# Reshaping a nanobody against a Pseudomonas Rap1a-domain protein

A tyrosine near the start of a helix offered the starting nanobody two kinds of grip: an aromatic ring to lean on and a backbone to hydrogen-bond with. It belonged to the target, a Rap1a immunity protein domain-containing protein from Pseudomonas. Every structure and binding outcome described here came from computation, not experiment.

Target sequence: MKAWIGAVALAGMASGNAMAVDGNQLLGWCKAALRTTDGMDKGTPTFGTGYCMATVSSVMDIVYGIGDELPQKYRACPPSVGISYAQGIRIVVKYLEDNPKTLQLESTVLTMAALRAAYPCTK

Starting nanobody: QVQLQESGGGLVQPGGSLRLSCAASGSLSGLYSVGWYRQVPGKERELVATIFRRGRADFADSARGRFTISRGNAKNTVYLQMNNLKPEDTAVYYCWSFRWSINGEETWGQGTQVTVSS

A model of the two together, with the target as the first chain:
């Protein structure tokens, strides 16, 4: 007679609440995205590859695209000849691989850090 | 994909000035890098100047201090002002653009001749 009581409580809390994507997920998804942009996968987009492409391209648009209007701590100084989004993804992958102890941080924070580290401003 | 058309080339004496214009068939207000390359016969094209949006411009060492580049997004036009021209600036000048996209997309104009002759 406690059975009906004990069977319930499972997971009022476990709903898999939406957690921010971290660097571990971003790294895996961006490696997959590079296989698509390099022509190794004909473009069966997955959630992960879509997330990587959207995250990296959006942060690039902000940090590289309008960086001069941002506070100095967010600025980067890319070459004015331009950077493709695929190259931005390569920059992010390299940064994440080189900094494994930061991988618990949020994906957008790490993306910004990677893109800024690749092209720091000298001022 | 935009199409680019140059104008403003011609013959000028050393020390003179010339202004090149590049008209784009569409808006350059998105994430486009634009600029100018030049080619001397028998050599590869070389970068002269680039500009991204309204702020950051880069110049080849040979152009720095003598050339300026500007763009007006609303006008879909890019300008290269060339001052204190020298005979070694003689070349075909190409307008160039780069669209920030998955793999990047370059577009070239057809070129305009600049001749600096004494």
């Amino acid at each position: 007679m406690k059975a009906w009581i004990g069977a319930v409580a499972l997971a009022g809390m476990a709903s898999g609440n939406a957690m921010a994507v971290d660097g571990n997920q971003l790294l895996g998804w961006c490696k997959a995205a590079l296989r698509t942009t390099d022509g190794m996968d004909k473009g069966t987009p997955t959630f992960g590859t879509g997330y990587c492409m959207a995250t990296v391209s959006s942060v690039m648009d902000i940090v590289y695209g309008i960086g001069d209007e941002l506070p100095q701590k967010y600025r980067a100084c890319p070459p004015s000849v331009g950077i493709s989004y695929a190259q931005g993804i390569r920059i992010v992958v390299k940064y994440l691989e080189d900094n494994p102890k930061t991988l618990q941080l949020e994906s957008t924070v790490l993306t910004m850090a990677a893109l800024r580290a690749a092209y720091p401003c000298t001022k | 994909q935009v199409q680019l058309q140059e104008s403003g080339g011609g013959l000028v004496q050393p020390g003179g000035s010339l202004r090149l214009s590049c008209a784009a068939s569409g808006s350059l207000s998105g994430l486009y890098s634009v600029g100018w390359y030049r080619q001397v016969p028998g050599k590869e094209r070389e970068l002269v100047a680039t500009i991204f949006r309204r702020g950051r411009a880069d110049f080849a060492d040979s152009a720095r201090g003598r050339f300026t580049i500007s763009r007006g997004n609303a006008k879909n036009t890019v300008y290269l002002q060339m001052n204190n021209l020298k005979p070694e600036d003689t070349a075909v000048y190409y307008c160039w653009s780069f669209r920030w996209s998955i793999n990047g997309e370059e577009t070239w104009g057809q070129g305009t001749q600049v001749t600096v002759s004494s």

Numbering runs sequentially along each chain and follows no antibody scheme. All changes were to the binder, in its three binding loops, CDR1 to CDR3. Each mutant was built from, and compared with, the best design so far, called the parent sequence.

## Leucine at 98, tyrosine at 101 and histidine at 102

With leucine in place of Phe98, tyrosine in place of Ser101 and histidine in place of Ile102, the complex was predicted to form far less readily. In the parent's CDR3, Phe98 had covered target Gly82, Ile83 and Ser84, while positions 101 and 102 made backbone hydrogen bonds with target Tyr85 and Ala86. The mutant could not be placed reliably, and no single change could be blamed.

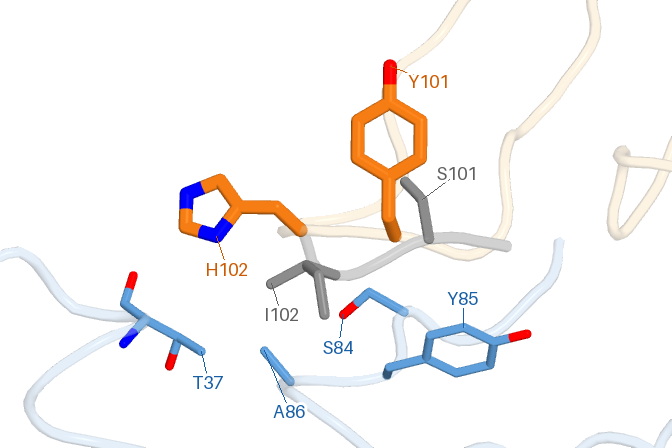
His102 and Tyr101, overlaid on the parent's pose near target Thr37, Tyr85 and Ala86, with old side chains gray, new ones orange and target residues blue. These views use one predicted model apiece and draw its polar contacts as dashes; some don't hold up in repeat predictions, and the text doesn't count them.

## Valine at 102

Valine in place of Ile102 left the predicted interaction essentially undisturbed. Isoleucine had touched target Thr37 and Tyr85; valine touched Thr37 and Met53 and kept the backbone bond to Ala86. One branched hydrophobic residue apparently stood in for another, and the parent sequence was retained.

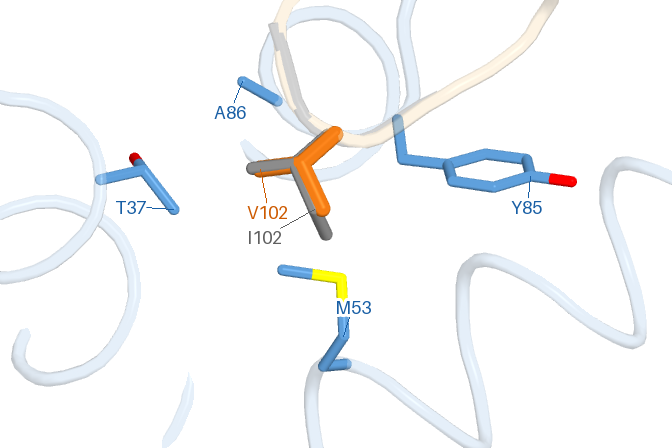
Valine in place of Ile102, beside target Thr37, Met53, Tyr85 and Ala86.

## Alanine at 33

My read on alanine in place of Ser33 was a large loss in predicted affinity. This CDR1 serine had hydrogen-bonded to the backbone of target Ser80 and rested against Val81. No dependable binding arrangement emerged for the mutant, perhaps because alanine gave up the hydroxyl and added no packing in return.

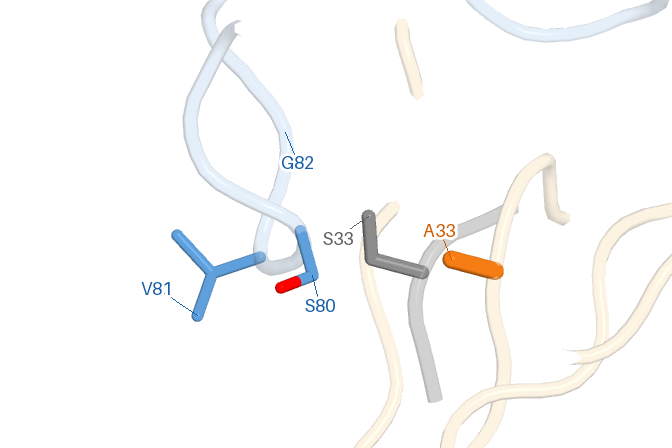
Alanine in place of Ser33, near target Ser80, Val81 and Gly82.

## Asparagine at 33, leucine at 102 and arginine at 103

Given asparagine in place of Ser33, leucine in place of Ile102 and arginine in place of Asn103, the binder was expected to form its complex less readily. The hydrogen bond from position 33 moved from the backbone of target Ser80 to that of Val81. Leucine reached target Met53, and arginine bonded to the backbone of target Thr37, which Asn103 had only grazed. These plausible contacts did not explain the loss.

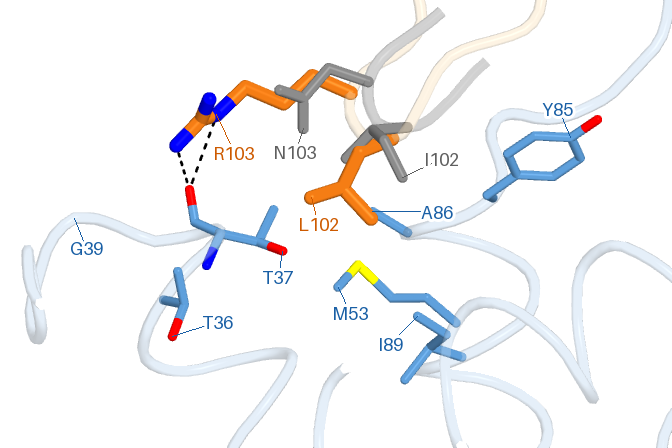
Leucine in place of Ile102 and arginine in place of Asn103, near target Thr37, Met53 and Tyr85.

## Tyrosine at 31, phenylalanine at 33 and glutamate at 52

Due to tyrosine in place of Leu31, phenylalanine in place of Ser33 and glutamate in place of Phe52, the modelled interaction was severely undermined. Leu31 had lain against target Asp61, while Ser33 and CDR2's Phe52 met target Ser80. The mutant's position was uncertain. Two new rings may have crowded CDR1, or the new charge may have been poorly accommodated.

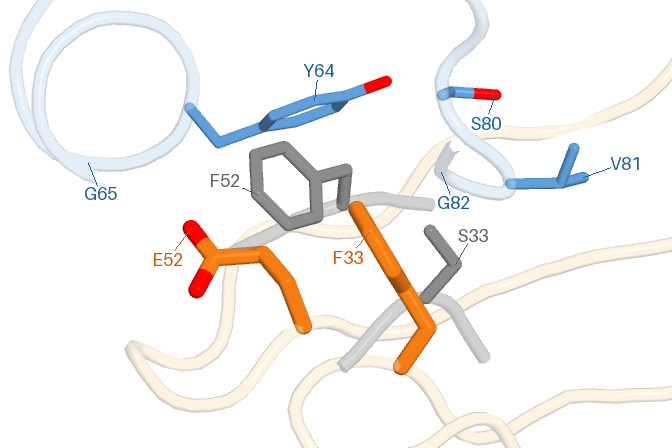
Phenylalanine in place of Ser33 and glutamate in place of Phe52, near target Tyr64, Ser80 and Val81.

## Arginine at 102

I read arginine in place of Ile102 as a loss in computed affinity. Isoleucine had packed against target Thr37 and Tyr85, whereas the mutant settled into no trustworthy position. A charged side chain is costly to withdraw from water, and this largely nonpolar patch probably offered little compensation.

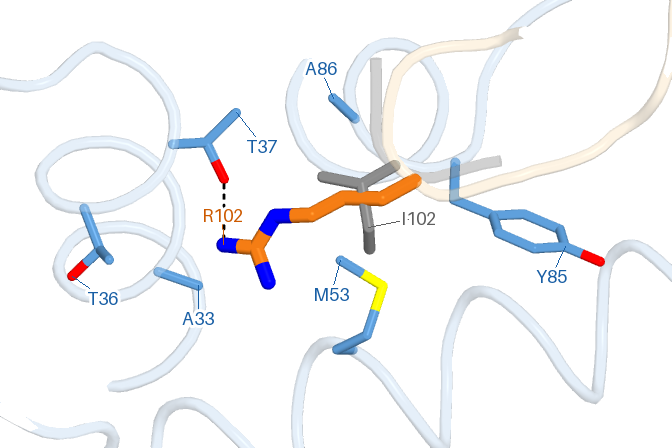
Arginine in place of Ile102, near target Thr37, Met53 and Tyr85.

## Phenylalanine at 104

When the binder took phenylalanine in place of Gly104, its complex was predicted to form far less readily. This CDR3 glycine had merely brushed target Ser84, yet the mutant could not be positioned with confidence. Glycine permits backbone angles that other residues resist, so the loop may have needed its flexibility or its small size.

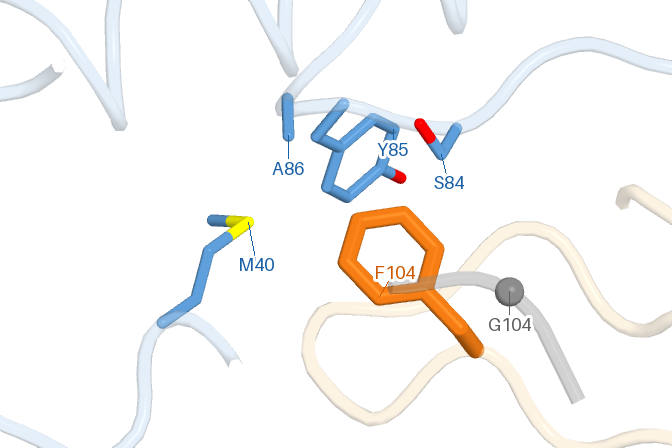
Phenylalanine in place of Gly104, near target Met40, Ser84 and Tyr85.

## Isoleucine at 31, lysine at 56 and leucine at 98

Isoleucine in place of Leu31, lysine in place of Arg56 and leucine in place of Phe98 greatly undermined the predicted interaction. Leu31 had met target Asp61, Arg56 had skimmed target Asp68, and Phe98 had covered the target loop from Gly82 to Ser84. No reliable complex emerged. Both mutants carrying Leu98 fared badly, hinting that the flat ring mattered, although neither isolated that change.

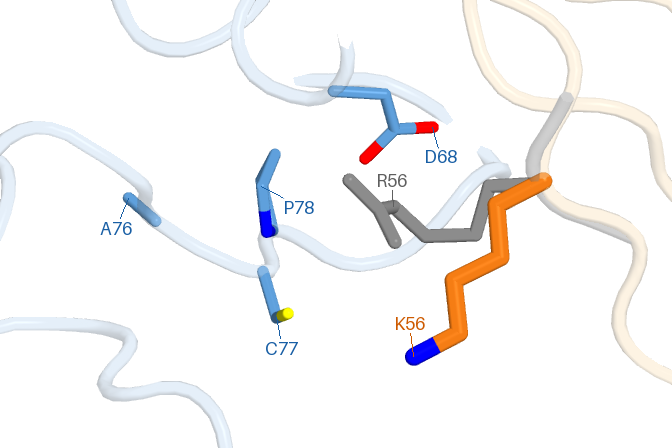
Lysine in place of Arg56, overlaid on the parent's pose near target Asp68, Ala76, Cys77 and Pro78.

## Phenylalanine at 100, methionine at 102 and arginine at 103

My read on phenylalanine in place of Trp100, methionine in place of Ile102 and arginine in place of Asn103 was a gain in predicted affinity. Phenylalanine kept tryptophan's contacts with target Tyr64, Gly82 and Tyr85, though not Met60 in this model. Methionine extended isoleucine's packing to target Met53, Ala86 and Ile89, while position 103 stayed peripheral.

Methionine's flexible, nonpolar chain may have fitted better among those helical residues, but the credit belonged to the three changes together. This mutant became the parent sequence.

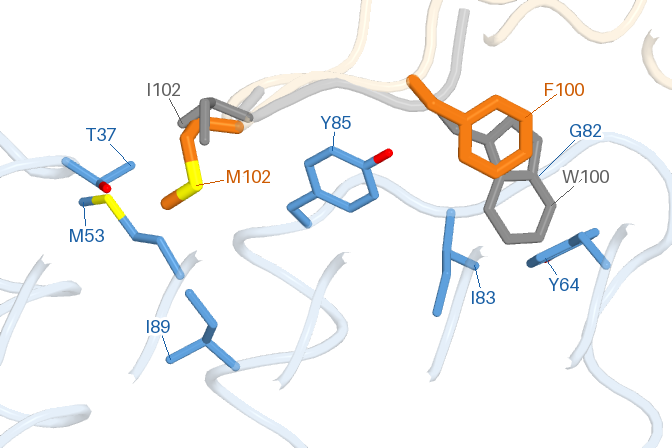
Methionine in place of Ile102 and phenylalanine in place of Trp100, among target Met53, Tyr64, Tyr85 and Ile89.

## Isoleucine at 33

With isoleucine in place of Ser33, the complex was predicted to form more readily. In the new parent, serine had made only glancing contact with target Ser80 and Val81. Isoleucine packed against both Tyr64 and Val81, bridging a target helix and loop. It apparently supplied nonpolar bulk that alanine had lacked, and the change was carried forward.

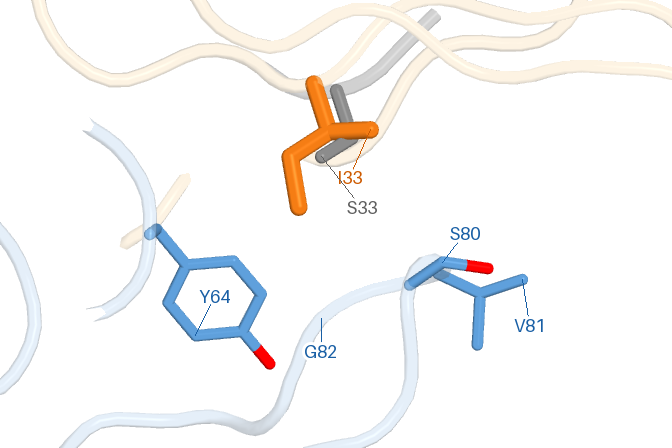
Isoleucine in place of Ser33, beside target Tyr64, Ser80 and Val81.

## Phenylalanine at 102

The modelled interaction was largely undisturbed by phenylalanine in place of Met102. The ring retained target Thr37, Met53, Ala86 and Ile89, but lost the packing on Tyr85 and a backbone hydrogen bond to Ser84. The patch seemed to accept several hydrophobic shapes. Methionine stayed in the parent sequence.

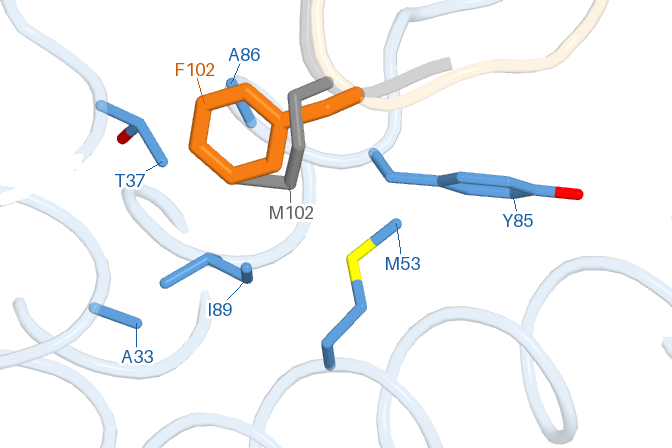
Phenylalanine in place of Met102, among target Thr37, Met53, Ala86 and Ile89.

## Phenylalanine at 33, leucine at 100 and aspartate at 101

I read phenylalanine in place of Ile33, leucine in place of Phe100 and aspartate in place of Ser101 as a large loss in expected affinity. In the parent's model, Phe100 had touched target Met60, Tyr64, Gly82 and Tyr85; leucine kept only Tyr85. Asp101 preserved the backbone bond to target Tyr85, and Phe33 added contacts with target Ser80 and Gly82. Lost aromatic packing was a plausible cause, as were crowding at 33 and the new charge.

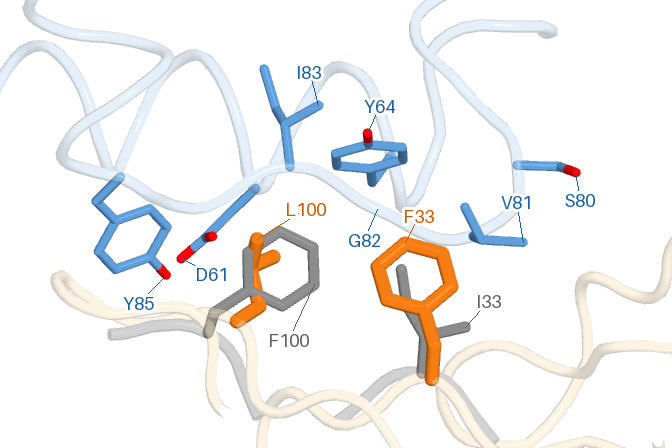
Leucine in place of Phe100 and phenylalanine in place of Ile33, near target Tyr64, Val81 and Tyr85.

## Asparagine at 56, serine at 98 and glutamine at 102

Given asparagine in place of Arg56, serine in place of Phe98 and glutamine in place of Met102, the binder was expected to form its complex far less readily. Arg56 had been marginal, but Phe98 had covered target Gly82 and Ile83, and Met102 the patch around target Met53. Making both hydrophobic residues polar probably hurt, although the mutant's placement was too uncertain to show how.

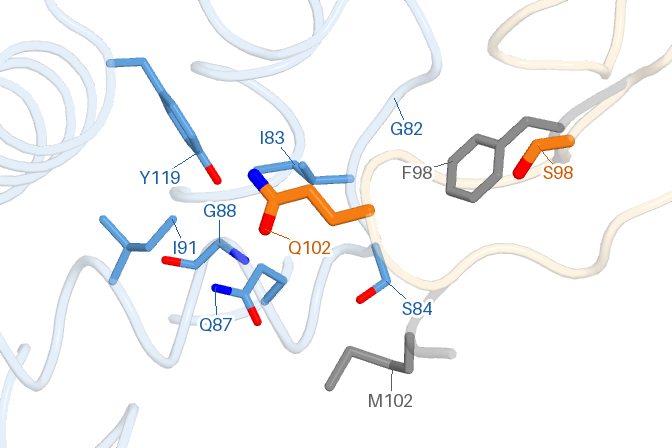
Glutamine in place of Met102 and serine in place of Phe98, overlaid on the parent's pose with target Gly82, Ile83, Ser84 and Gln87.

## Tyrosine at 50

Due to tyrosine in place of Thr50, the computed interaction was badly undermined. This CDR2 threonine had scarcely reached target Ser80 and Val81. Tyrosine did pack against Ser80, but the binder's Leu47 lost target Val81 and its Asp58 lost target Ser80. The large ring seemed to win its contact at its neighbours' expense.

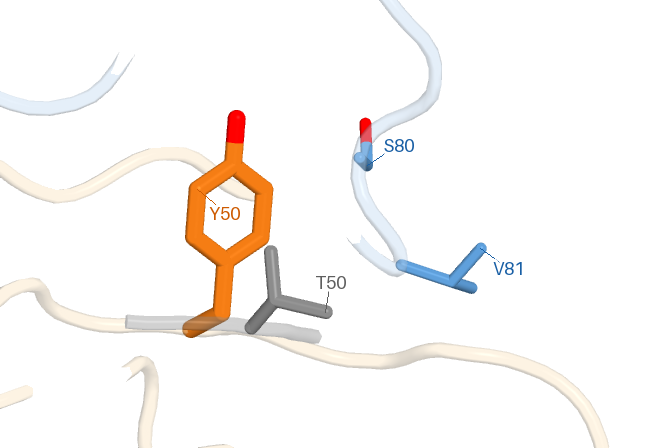
Tyrosine in place of Thr50, beside target Ser80 and Val81.

## Glycine at 33

My read on glycine in place of Ile33 was a steep loss in predicted affinity. The bridge between target Tyr64 and Val81 disappeared, and the binder's Phe52 shifted from target Tyr64 and Gly65 to Ser80. New contacts, including binder Tyr32 against target Tyr64, apparently could not make up for the missing side chain.

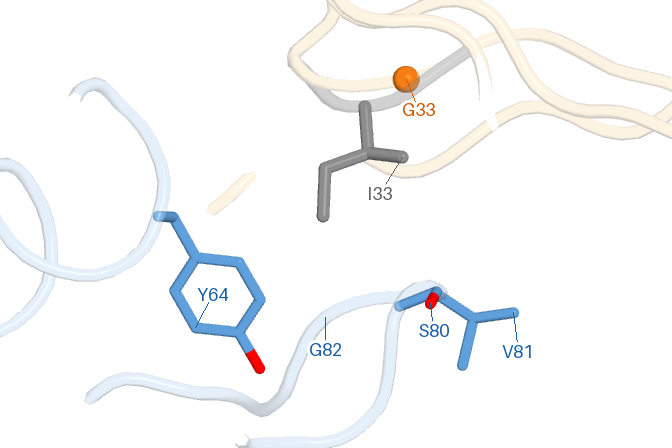
Glycine in place of Ile33, near target Tyr64, Ser80 and Val81.

## Leucine at 58

With leucine in place of Asp58, the complex was predicted to form about as readily. Both side chains rested against target Ser80, suggesting that this CDR2 position did not need a negative charge. The parent sequence was kept.

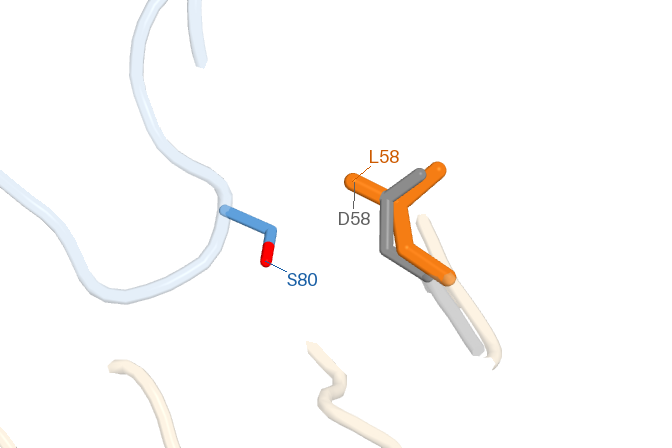
Leucine in place of Asp58, beside target Ser80.

## Asparagine at 102

Asparagine in place of Met102 undermined the modelled interaction. The residue's backbone still hydrogen-bonded to target Ser84 and Ala86, but its packing against Thr37, Met53, Tyr85, Ala86 and Ile89 vanished. Because the bonds survived, this mutant pointed to hydrophobic packing as the side chain's contribution.

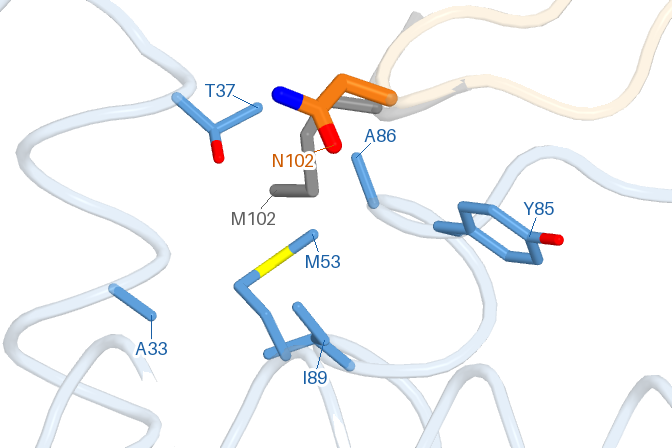
Asparagine in place of Met102, near target Thr37, Met53, Tyr85 and Ile89.

## Alanine at 58

I read alanine in place of Asp58 as a gain in computed affinity. Alanine only grazed target Ser80, where aspartate had packed, so the contacts did not explain the gain. Since leucine had also removed the charge without benefit, smaller size may have been what helped. The change was kept.

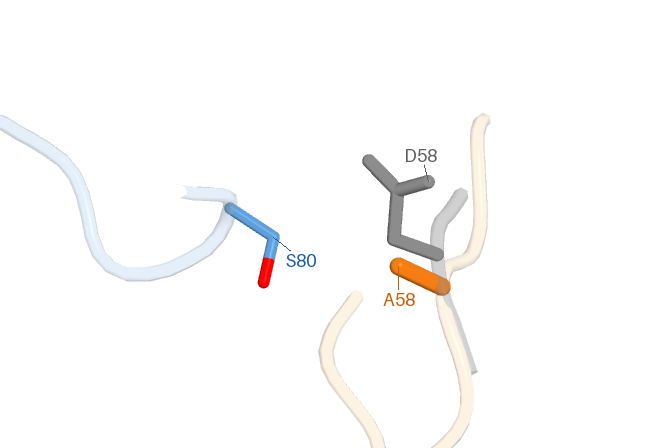
Alanine in place of Asp58, beside target Ser80.

## The resulting nanobody

The best design overall carried Ile33, Ala58, Phe100, Met102 and Arg103. It was predicted to bind far better than the starting nanobody, with a confidently modelled interface.

Final sequence: QVQLQESGGGLVQPGGSLRLSCAASGSLSGLYIVGWYRQVPGKERELVATIFRRGRAAFADSARGRFTISRGNAKNTVYLQMNNLKPEDTAVYYCWSFRFSMRGEETWGQGTQVTVSS

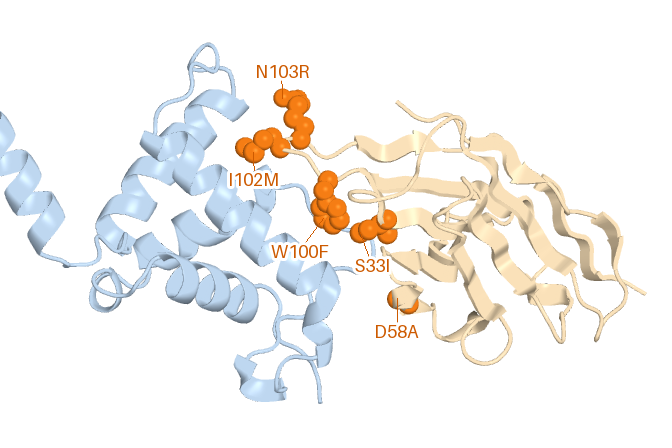
The whole final complex, with the target pale blue, the binder pale orange and side chains that differ from the start as orange spheres.

## What this target wants from a binder

The predictions favored a CDR3 that paired its backbone at 101 and 102 with target Tyr85 and Ala86, and offered a hydrophobic side chain at 102, methionine or phenylalanine, to the patch around target Met53 and Ile89. Aromatic rings at 98 and 100, lying by target Gly82, also appeared preferable, though that evidence came from combined changes.

Elsewhere they favored isoleucine at 33 against target Tyr64 and a small alanine at 58. In the final model, the binder's Leu47 and Trp96 held target Val81, and its Phe52 met target Tyr64 and Gly65. Its Arg53 and Arg56 formed salt bridges with target Asp61 and Asp68, respectively, although neither was tested alone.

The choices to avoid, on these predictions, were arginine or asparagine at 102, alanine or glycine at 33, and bulky rings in place of the binder's Thr50 or Gly104.